# Designing a minibinder against a Nudix hydrolase domain

An arginine on a surface loop marks this site, offering a positive tip for salt bridges and a long stem to pack against. The target is a Nudix hydrolase domain-containing protein from candidate division MSBL1, and the binder has 90 residues. Every structure and binding change here comes from computational modelling rather than measurement.

Target sequence: MFLDQEEISKLEDRYGRPREISFGEIKMQEDEFDLLRRSMEGGRAHDVTIFTFVKGEVVVIQKPSHPPKVFRAPGGGVEPCENIEDGIRREMYEETGLEIEIERYVLRTMVTFVRDTERRDWTSHVFLASKVGGRLDPKDTEEVAKARLVSSEKLLGGIRDRMLESGRGGLIYRAKLTDAFFEEVNRQGYIS

Starting binder: MKKLNDEEVDDLMLDARAKLKEYVEKRFSKEDADDALDIFDDLYDEIVLKNSPLKPNEMTEEQFNKELTKVQAMAYKEFLKLHAKREAKQ

Modelled complex:
Amino acid sequence: MFLDQEEISKLEDRYGRPREISFGEIKMQEDEFDLLRRSMEGGRAHDVTIFTFVKGEVVVIQKPSHPPKVFRAPGGGVEPCENIEDGIRREMYEETGLEIEIERYVLRTMVTFVRDTERRDWTSHVFLASKVGGRLDPKDTEEVAKARLVSSEKLLGGIRDRMLESGRGGLIYRAKLTDAFFEEVNRQGYIS
Amino acid sequence: MKKLNDEEVDDLMLDARAKLKEYVEKRFSKEDADDALDIFDDLYDEIVLKNSPLKPNEMTEEQFNKELTKVQAMAYKEFLKLHAKREAKQ
């Protein structure tokens, strides 16, 4: 496992205690679930997801496999033996070209992806960040087709609707996670 | 002549993007500006990031601003075509 309880506690001490949310069960189609299952064979069950604001807009990415005009916050797995903060910065740089500063640990979200009788539990660790350098230009072009800035209105509007209507459990989860992020940062007053 | 660093590239690109946004908002709507920015972003990726013989940080400010002006003009032209098609359907 890439995040143990001691490491999570250190993140909480430094960046704040996140709100915990379970989204319950989300169905996946067979092809999507098979990819998830294979990606988890090494014990991978966690991601980091990073919301970064640049001049009032949100940094988002599109993967090559995503439907048109579907975007989500950058993020991914931490490498074995890599501390989580270095992993967050590495993922942001690889996927967007941006250098960031971690501001807050906002959410810990949980989901169970289901296909027939099979189940896989997943946890996302959601952070608020700010840009401190770099330029918007993804470096990992095999995993990222586009990196963009979008308004929060577009992300919570048309982009969200496309994610929910995608037929992909992973994108439905990301839409719910995105809703929860904006609810929590607004409740706490973390952004204007 | 001085080549741009990453921060200068990003600042210039964001400024060009913001100017296009403002130009379209004043003449159309916020929703229309979002369409124009989608087109700008796609063209910037295709023309400047992927298919230019020089990377942005191998350009001078004058060279890069020339590219940004070209992308702005192309994006606006394509936006006008999109807008005209939507008006004809309504």

The binder's first helix runs past that arginine, target Arg135, while its second presents aspartates to target Lys146, Arg148 and Lys154. Each trial makes substitutions in the incumbent, the best binder so far, and is compared with it.

## Trial 1: Arg17 to Ala, Asp38 to Ser, Leu49 to Phe

For this variant, predicted binding deteriorates sharply, and no reliable pose emerges. In the incumbent, Arg17 on helix 1 forms a salt bridge with target Glu57 and hydrogen-bonds to the backbone of target Leu149. On helix 2, Asp38 pairs with target Lys154 and Leu49 rests against target Asp137. Alanine and serine cannot make salt bridges, which plausibly explains the loss.

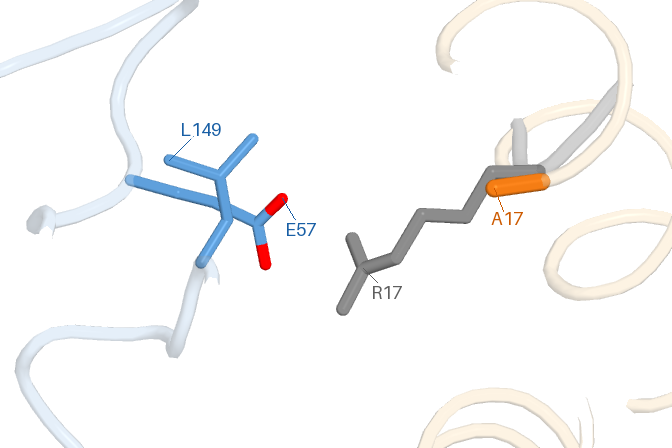
Arg17 to Ala, overlaid on the earlier pose near target Glu57 and Leu149, with the old side chain gray, the new one orange and target residues blue. Dashes in these pictures mark polar contacts in a single prediction; the text follows the consensus of the predictions, so the two can differ.

## Trial 2: Asp6 to Asn, Glu7 to Ala, Asp38 to Glu

These substitutions are predicted to bind more loosely than the incumbent. Early in helix 1, Asn6 trades a salt bridge to target Arg135 for a hydrogen bond, and Ala7 loses touch with target Gly133. Glu38 still pairs with target Lys154, so the helix 1 losses seem the likelier cause.

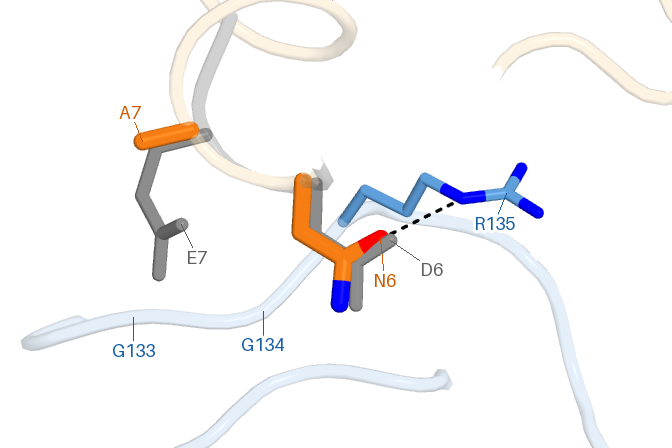
Asp6 to Asn and Glu7 to Ala beside target Gly133, Gly134 and Arg135.

## Trial 3: Asp10 to Phe, Arg17 to Ser, Pro56 to Leu

In this model, the substitutions appear to weaken binding. Phe10 adds packing with target Val54 but gives up a salt bridge to target Lys131 and a hydrogen bond to the backbone of target Leu136. Ser17 loses the arginine's contacts, while Leu56, in a loop, still touches target Arg135. The added packing apparently cannot repay the lost polar bonds.

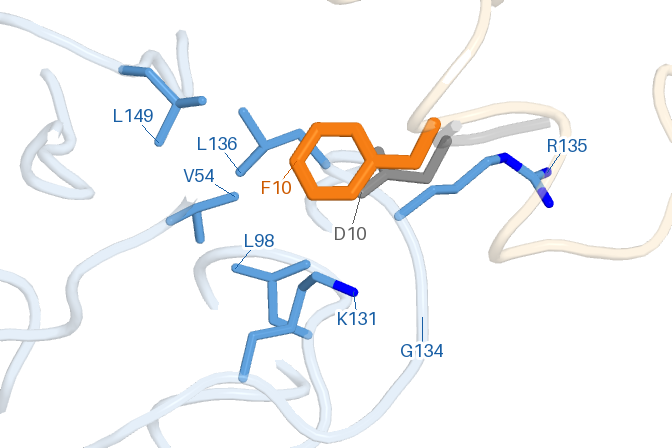
Asp10 to Phe among target Val54, Lys131, Arg135 and Leu136.

## Trial 4: Asp11 to Glu, Lys66 to Ala, Arg86 to Lys

With these in place, the binder is predicted to outperform the incumbent, and all are carried forward. Asp11 had no steady partner, whereas Glu11 forms a salt bridge with target Lys55, perhaps because its extra methylene makes the reach easier. Positions 66 and 86, on helix 3, make no lasting target contact, though indirect contributions remain possible.

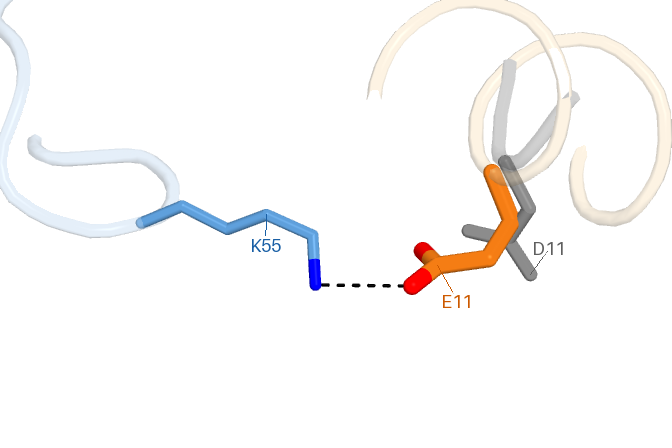
Asp11 to Glu beside target Lys55.

## Trial 5: Val9 to Gln, Asp10 to Gln, Asp41 to Glu

For this variant, modelled binding falls steeply. Gln9 replaces valine's packing on target Arg135 with a hydrogen bond. Gln10 keeps the backbone bond to target Leu136 but loses target Lys131. Glu41, on helix 2, adds a salt bridge to its packing on target Arg148, so new polar bonds alone do not guarantee a better prediction.

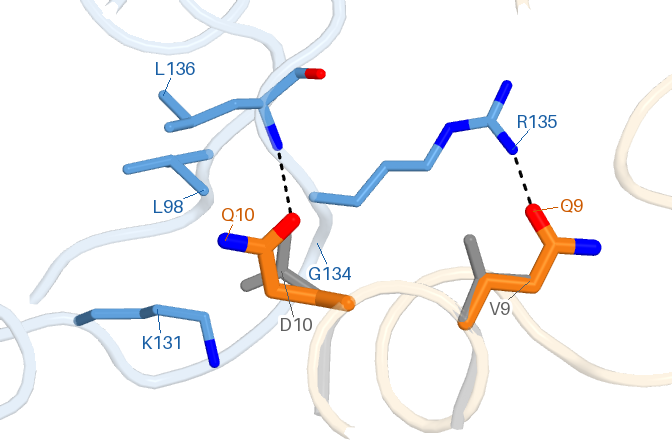
Asp10 to Gln and Val9 to Gln near target Lys131, Arg135 and Leu136.

## Trial 6: Glu7 to Asp, Glu11 to Asp, Asp34 to Leu

This combination is probably far looser than the incumbent, and its pose is uncertain. Shortening the glutamates may disturb Glu7's backbone bond to target Gly134 and Glu11's pairing with target Lys55. Leu34 removes a negative charge that grazed target Ser151 and Lys154. The starting binder also had Asp11, so that substitution alone seems an insufficient explanation.

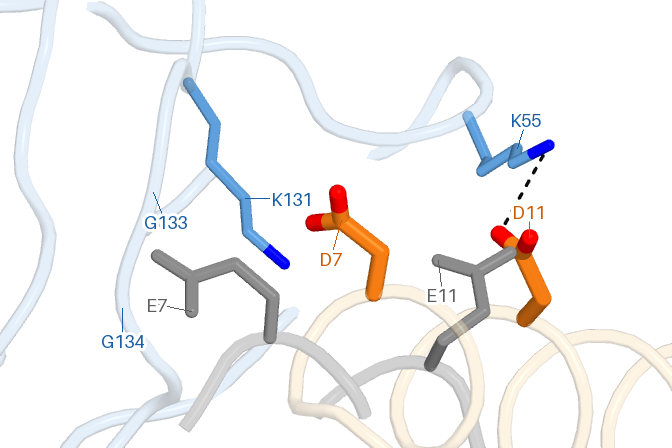
Glu7 to Asp and Glu11 to Asp near target Lys55, Gly133 and Gly134.

## Trial 7: Asp10 to Gln, Met13 to His, Lys19 to Glu

In this model, the substitutions appear to strengthen binding, and the variant becomes the incumbent. Gln10 gives up the salt bridge to target Lys131 but still packs against it and target Arg135, keeping the backbone bond to target Leu136. Met13 only brushed the target, and neither His13 nor Glu19 engages it. Nearby, binder Leu14 gains packing on target Leu149. Since Gln10 is tolerated here, trial 5's decline more likely involves Gln9 or Glu41.

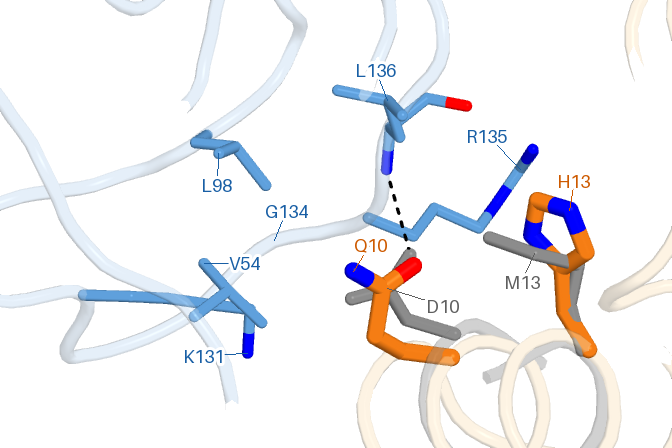
Asp10 to Gln and Met13 to His near target Lys131, Arg135 and Leu136.

## Trial 8: Glu7 to Asp, Leu14 to Lys, Asp45 to Glu

With these in place, the binder is predicted to underperform the incumbent badly, with no dependable pose. Leu14 lay against target Lys55 and Leu149, so lysine there may spoil hydrophobic packing and meet a like charge. Glu7 was only skimming the target, while Asp45, on helix 2, paired with target Arg148.

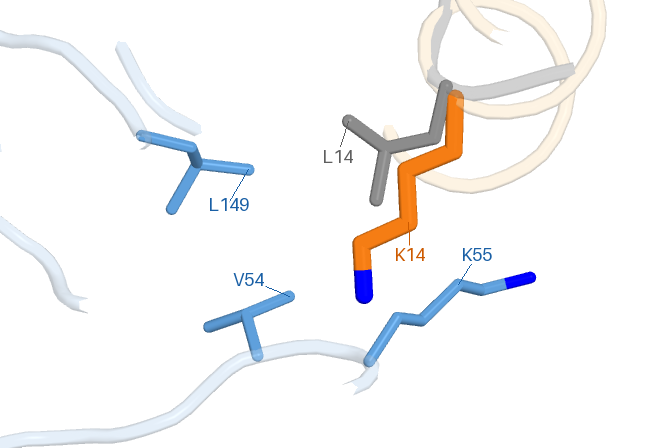
Leu14 to Lys, overlaid on the earlier pose near target Val54, Lys55 and Leu149.

## Trial 9: Glu11 to Asp, Asp38 to Asn, Asp41 to Leu

For this variant, predicted binding worsens greatly, and the model cannot place the binder with confidence. Asp11 shortens the partner of target Lys55, Asn38 neutralizes that of target Lys154, and Leu41 removes an acid beside target Arg148. Together they plausibly erode the charge match.

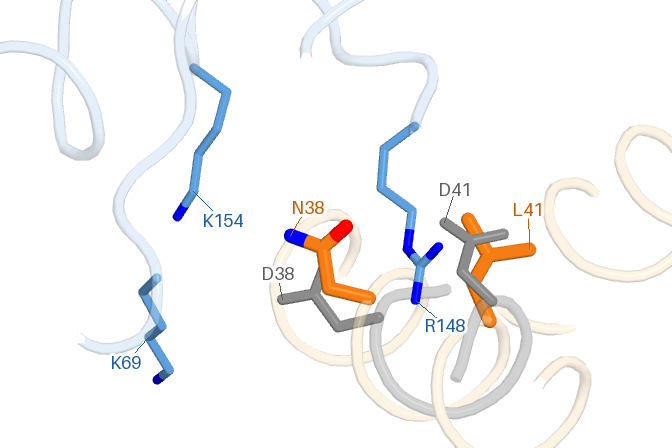
Asp41 to Leu and Asp38 to Asn near target Lys69, Arg148 and Lys154.

## Trial 10: Leu20 to Phe, Glu22 to Ala, Tyr23 to Lys

This set is probably tighter than the incumbent and is carried forward. None of these helix 1 positions holds a steady target contact before or after, so contacts do not explain the gain. An effect on the binder's own fold is conceivable.

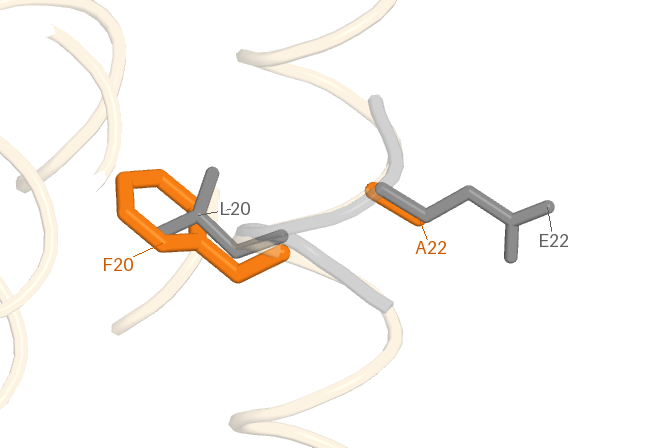
Leu20 to Phe and Glu22 to Ala, with no target residue close enough to draw.

## Trial 11: Gln10 to Asp, Asp45 to Arg, Pro56 to Asn

In this model, the substitutions appear to leave binding much weaker. Asp10 recovers its salt bridge to target Lys131, but Arg45 loses the pairing with target Arg148, which it may repel. Asn56 leaves target Arg135, and binder Asp6 also loses its salt bridge to that arginine.

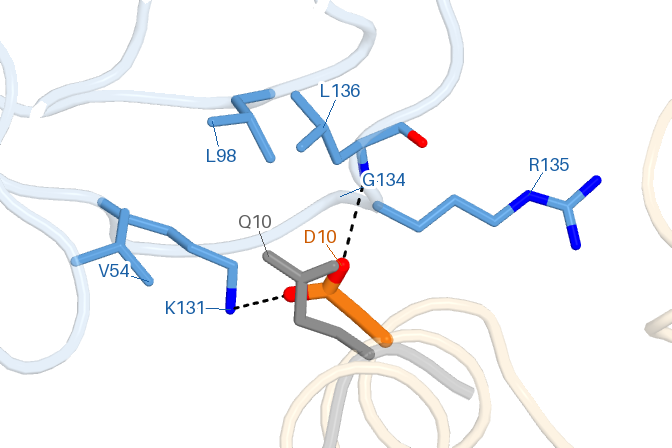
Gln10 to Asp near target Lys131, Arg135 and Leu136.

## Trial 12: Glu7 to Asp, Asp45 to His, Asn57 to Asp

With these in place, the binder is predicted to roughly match the incumbent, which stays. Asp7 preserves the backbone bond to target Gly134. His45 exchanges the salt bridge to target Arg148 for a backbone hydrogen bond to target Ala145. In the binder's loop, Asp57 turns a glancing contact with target Arg135 into a salt bridge, possibly compensating.

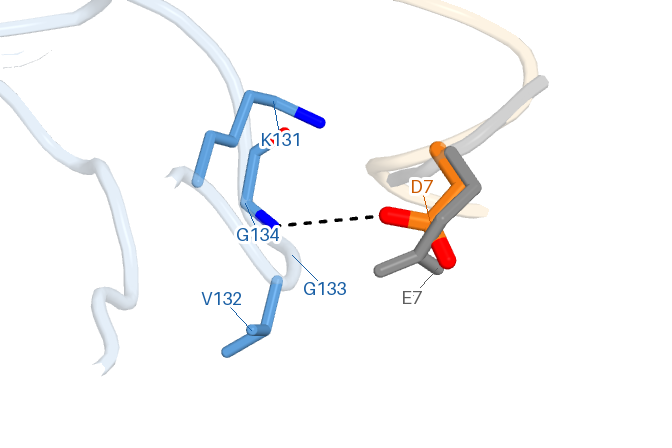
Glu7 to Asp beside target Lys131, Val132, Gly133 and Gly134.

## Trial 13: Leu14 to Tyr, Asp45 to Glu, Pro56 to Tyr

For this variant, computed binding drops markedly. Tyr14 keeps target Leu149 but loses target Lys55. Glu45 retains the pairing with target Arg148, and Tyr56 adds hydrogen bonds to target Arg135 and Asp137. These contacts hardly account for the drop, although the bulky rings may fit poorly.

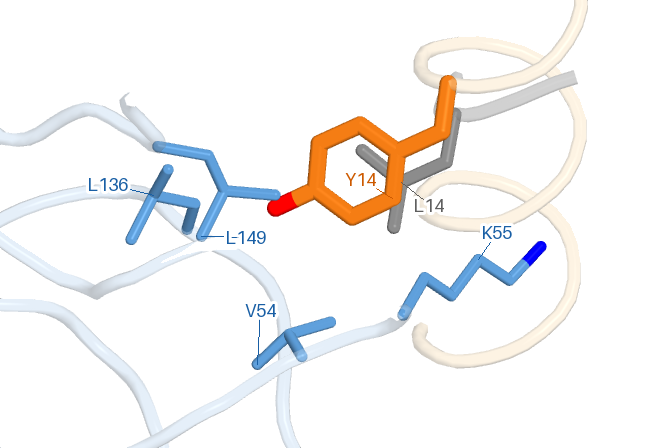
Leu14 to Tyr among target Val54, Lys55, Leu136 and Leu149.

## Trial 14: Arg17 to Ile, Asp42 to Gly, Leu49 to Met

This combination is probably much looser than the incumbent and yields no trustworthy pose. Ile17 cannot pair with target Glu57. Gly42 removes the acid bridging target Lys146 and Arg148 and may destabilize helix 2. Met49, replacing the leucine against target Asp137, is chemically the mildest change.

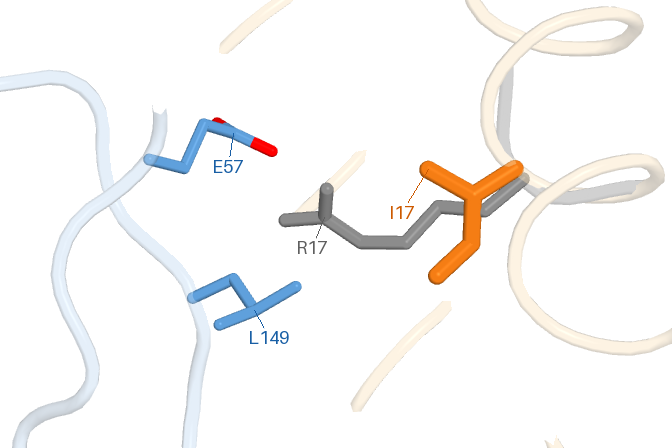
Arg17 to Ile, overlaid on the earlier pose near target Glu57 and Leu149.

## Trial 15: Asp6 to Glu, Leu14 to Lys, Asp41 to Pro

In this model, the substitutions appear to impair binding severely, leaving the pose unresolved. Glu6 lengthens the acid facing target Arg135, and Lys14 again puts charge where leucine packed. Pro41, replacing a contact with target Arg148, lacks a backbone amide hydrogen and may kink helix 2.

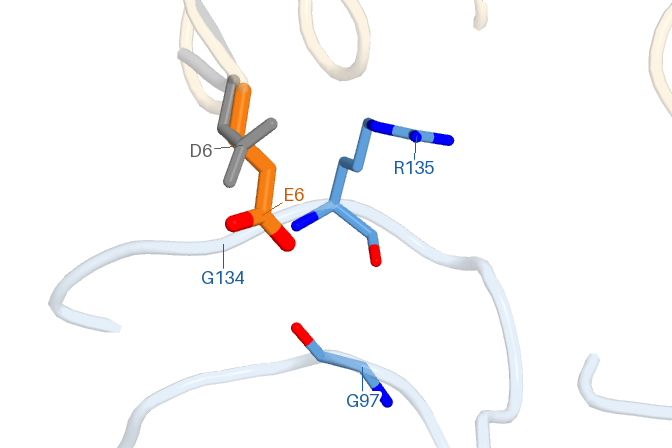
Asp6 to Glu, overlaid on the earlier pose near target Gly97, Gly134 and Arg135.

## Trial 16: Asp6 to Glu, Glu7 to Gln, Asp41 to Asn

With these in place, the binder is predicted to underperform the incumbent. Glu6 keeps the salt bridge to target Arg135, and Asn41 still packs on target Arg148, but Gln7 loses the bond to target Gly134. That loss, or reduced negative charge facing a basic surface, could be responsible.

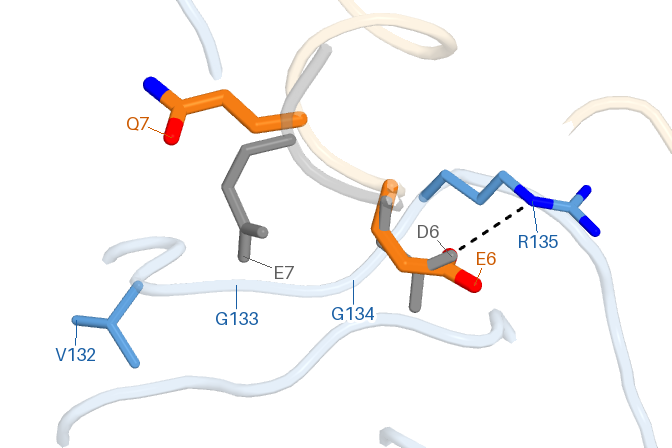
Asp6 to Glu and Glu7 to Gln near target Gly133, Gly134 and Arg135.

## Trial 17: Arg17 to Leu, Asp42 to Ser, Leu49 to Val

For this variant, predicted binding deteriorates heavily, and the binder adopts a different pose. None of the new residues holds the target. Losing Arg17's salt bridge to target Glu57 together with Asp42's to target Lys146 and Arg148 plausibly unmoors both helices.

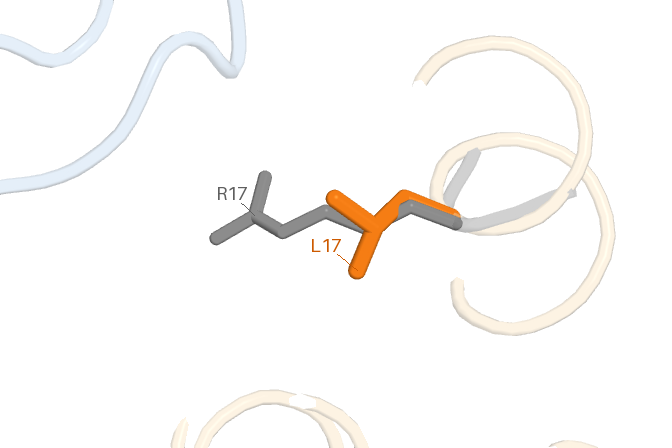
Arg17 to Leu, with the old binder overlaid on the new pose and no target residue close enough to draw.

## What this target wants

The best design comes from trial 10 and retains the substitutions of trials 4 and 7. It is predicted to bind far better than the start, with a confidently modelled interface.

Final binder: MKKLNDEEVQELHLDARAEFKAKVEKRFSKEDADDALDIFDDLYDEIVLKNSPLKPNEMTEEQFNAELTKVQAMAYKEFLKLHAKKEAKQ

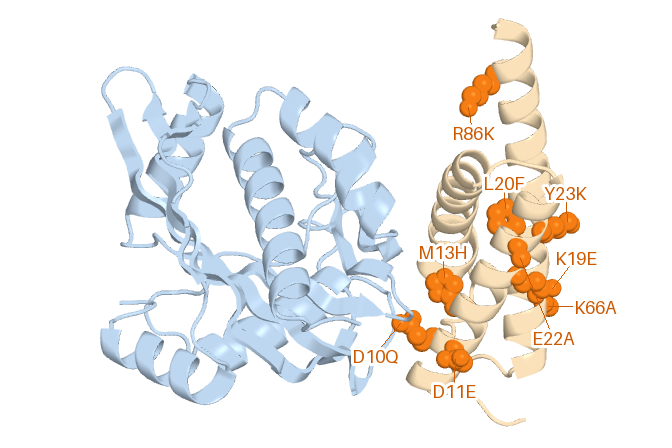
The final complex, with the target pale blue, the binder pale orange and side chains that differ from the start as orange spheres.

The predictions favor acids facing the target's basic residues: Asp6 for target Arg135, Glu11 for target Lys55, Asp38 for target Lys154, and Asp41, Asp42 and Asp45 around target Arg148, with Asp42 also reaching target Lys146. Arg17 supplies the opposite charge for target Glu57, and every variant replacing it fares worse.

They also favor an acid at position 7 and glutamine at position 10 for bonding to the target's backbone. Modestly sized nonpolar residues complete the fit: Val9 and Pro56 on target Arg135, Leu14 on target Lys55 and Leu149, and Leu49 on target Asp137.

The models argue against positive charge at 14 or 45, aromatic rings at 10 or 14, glycine or proline within helix 2, and neutralizing several acids together. Because substitutions always come in groups, each preference is an inference about a position rather than an isolated effect.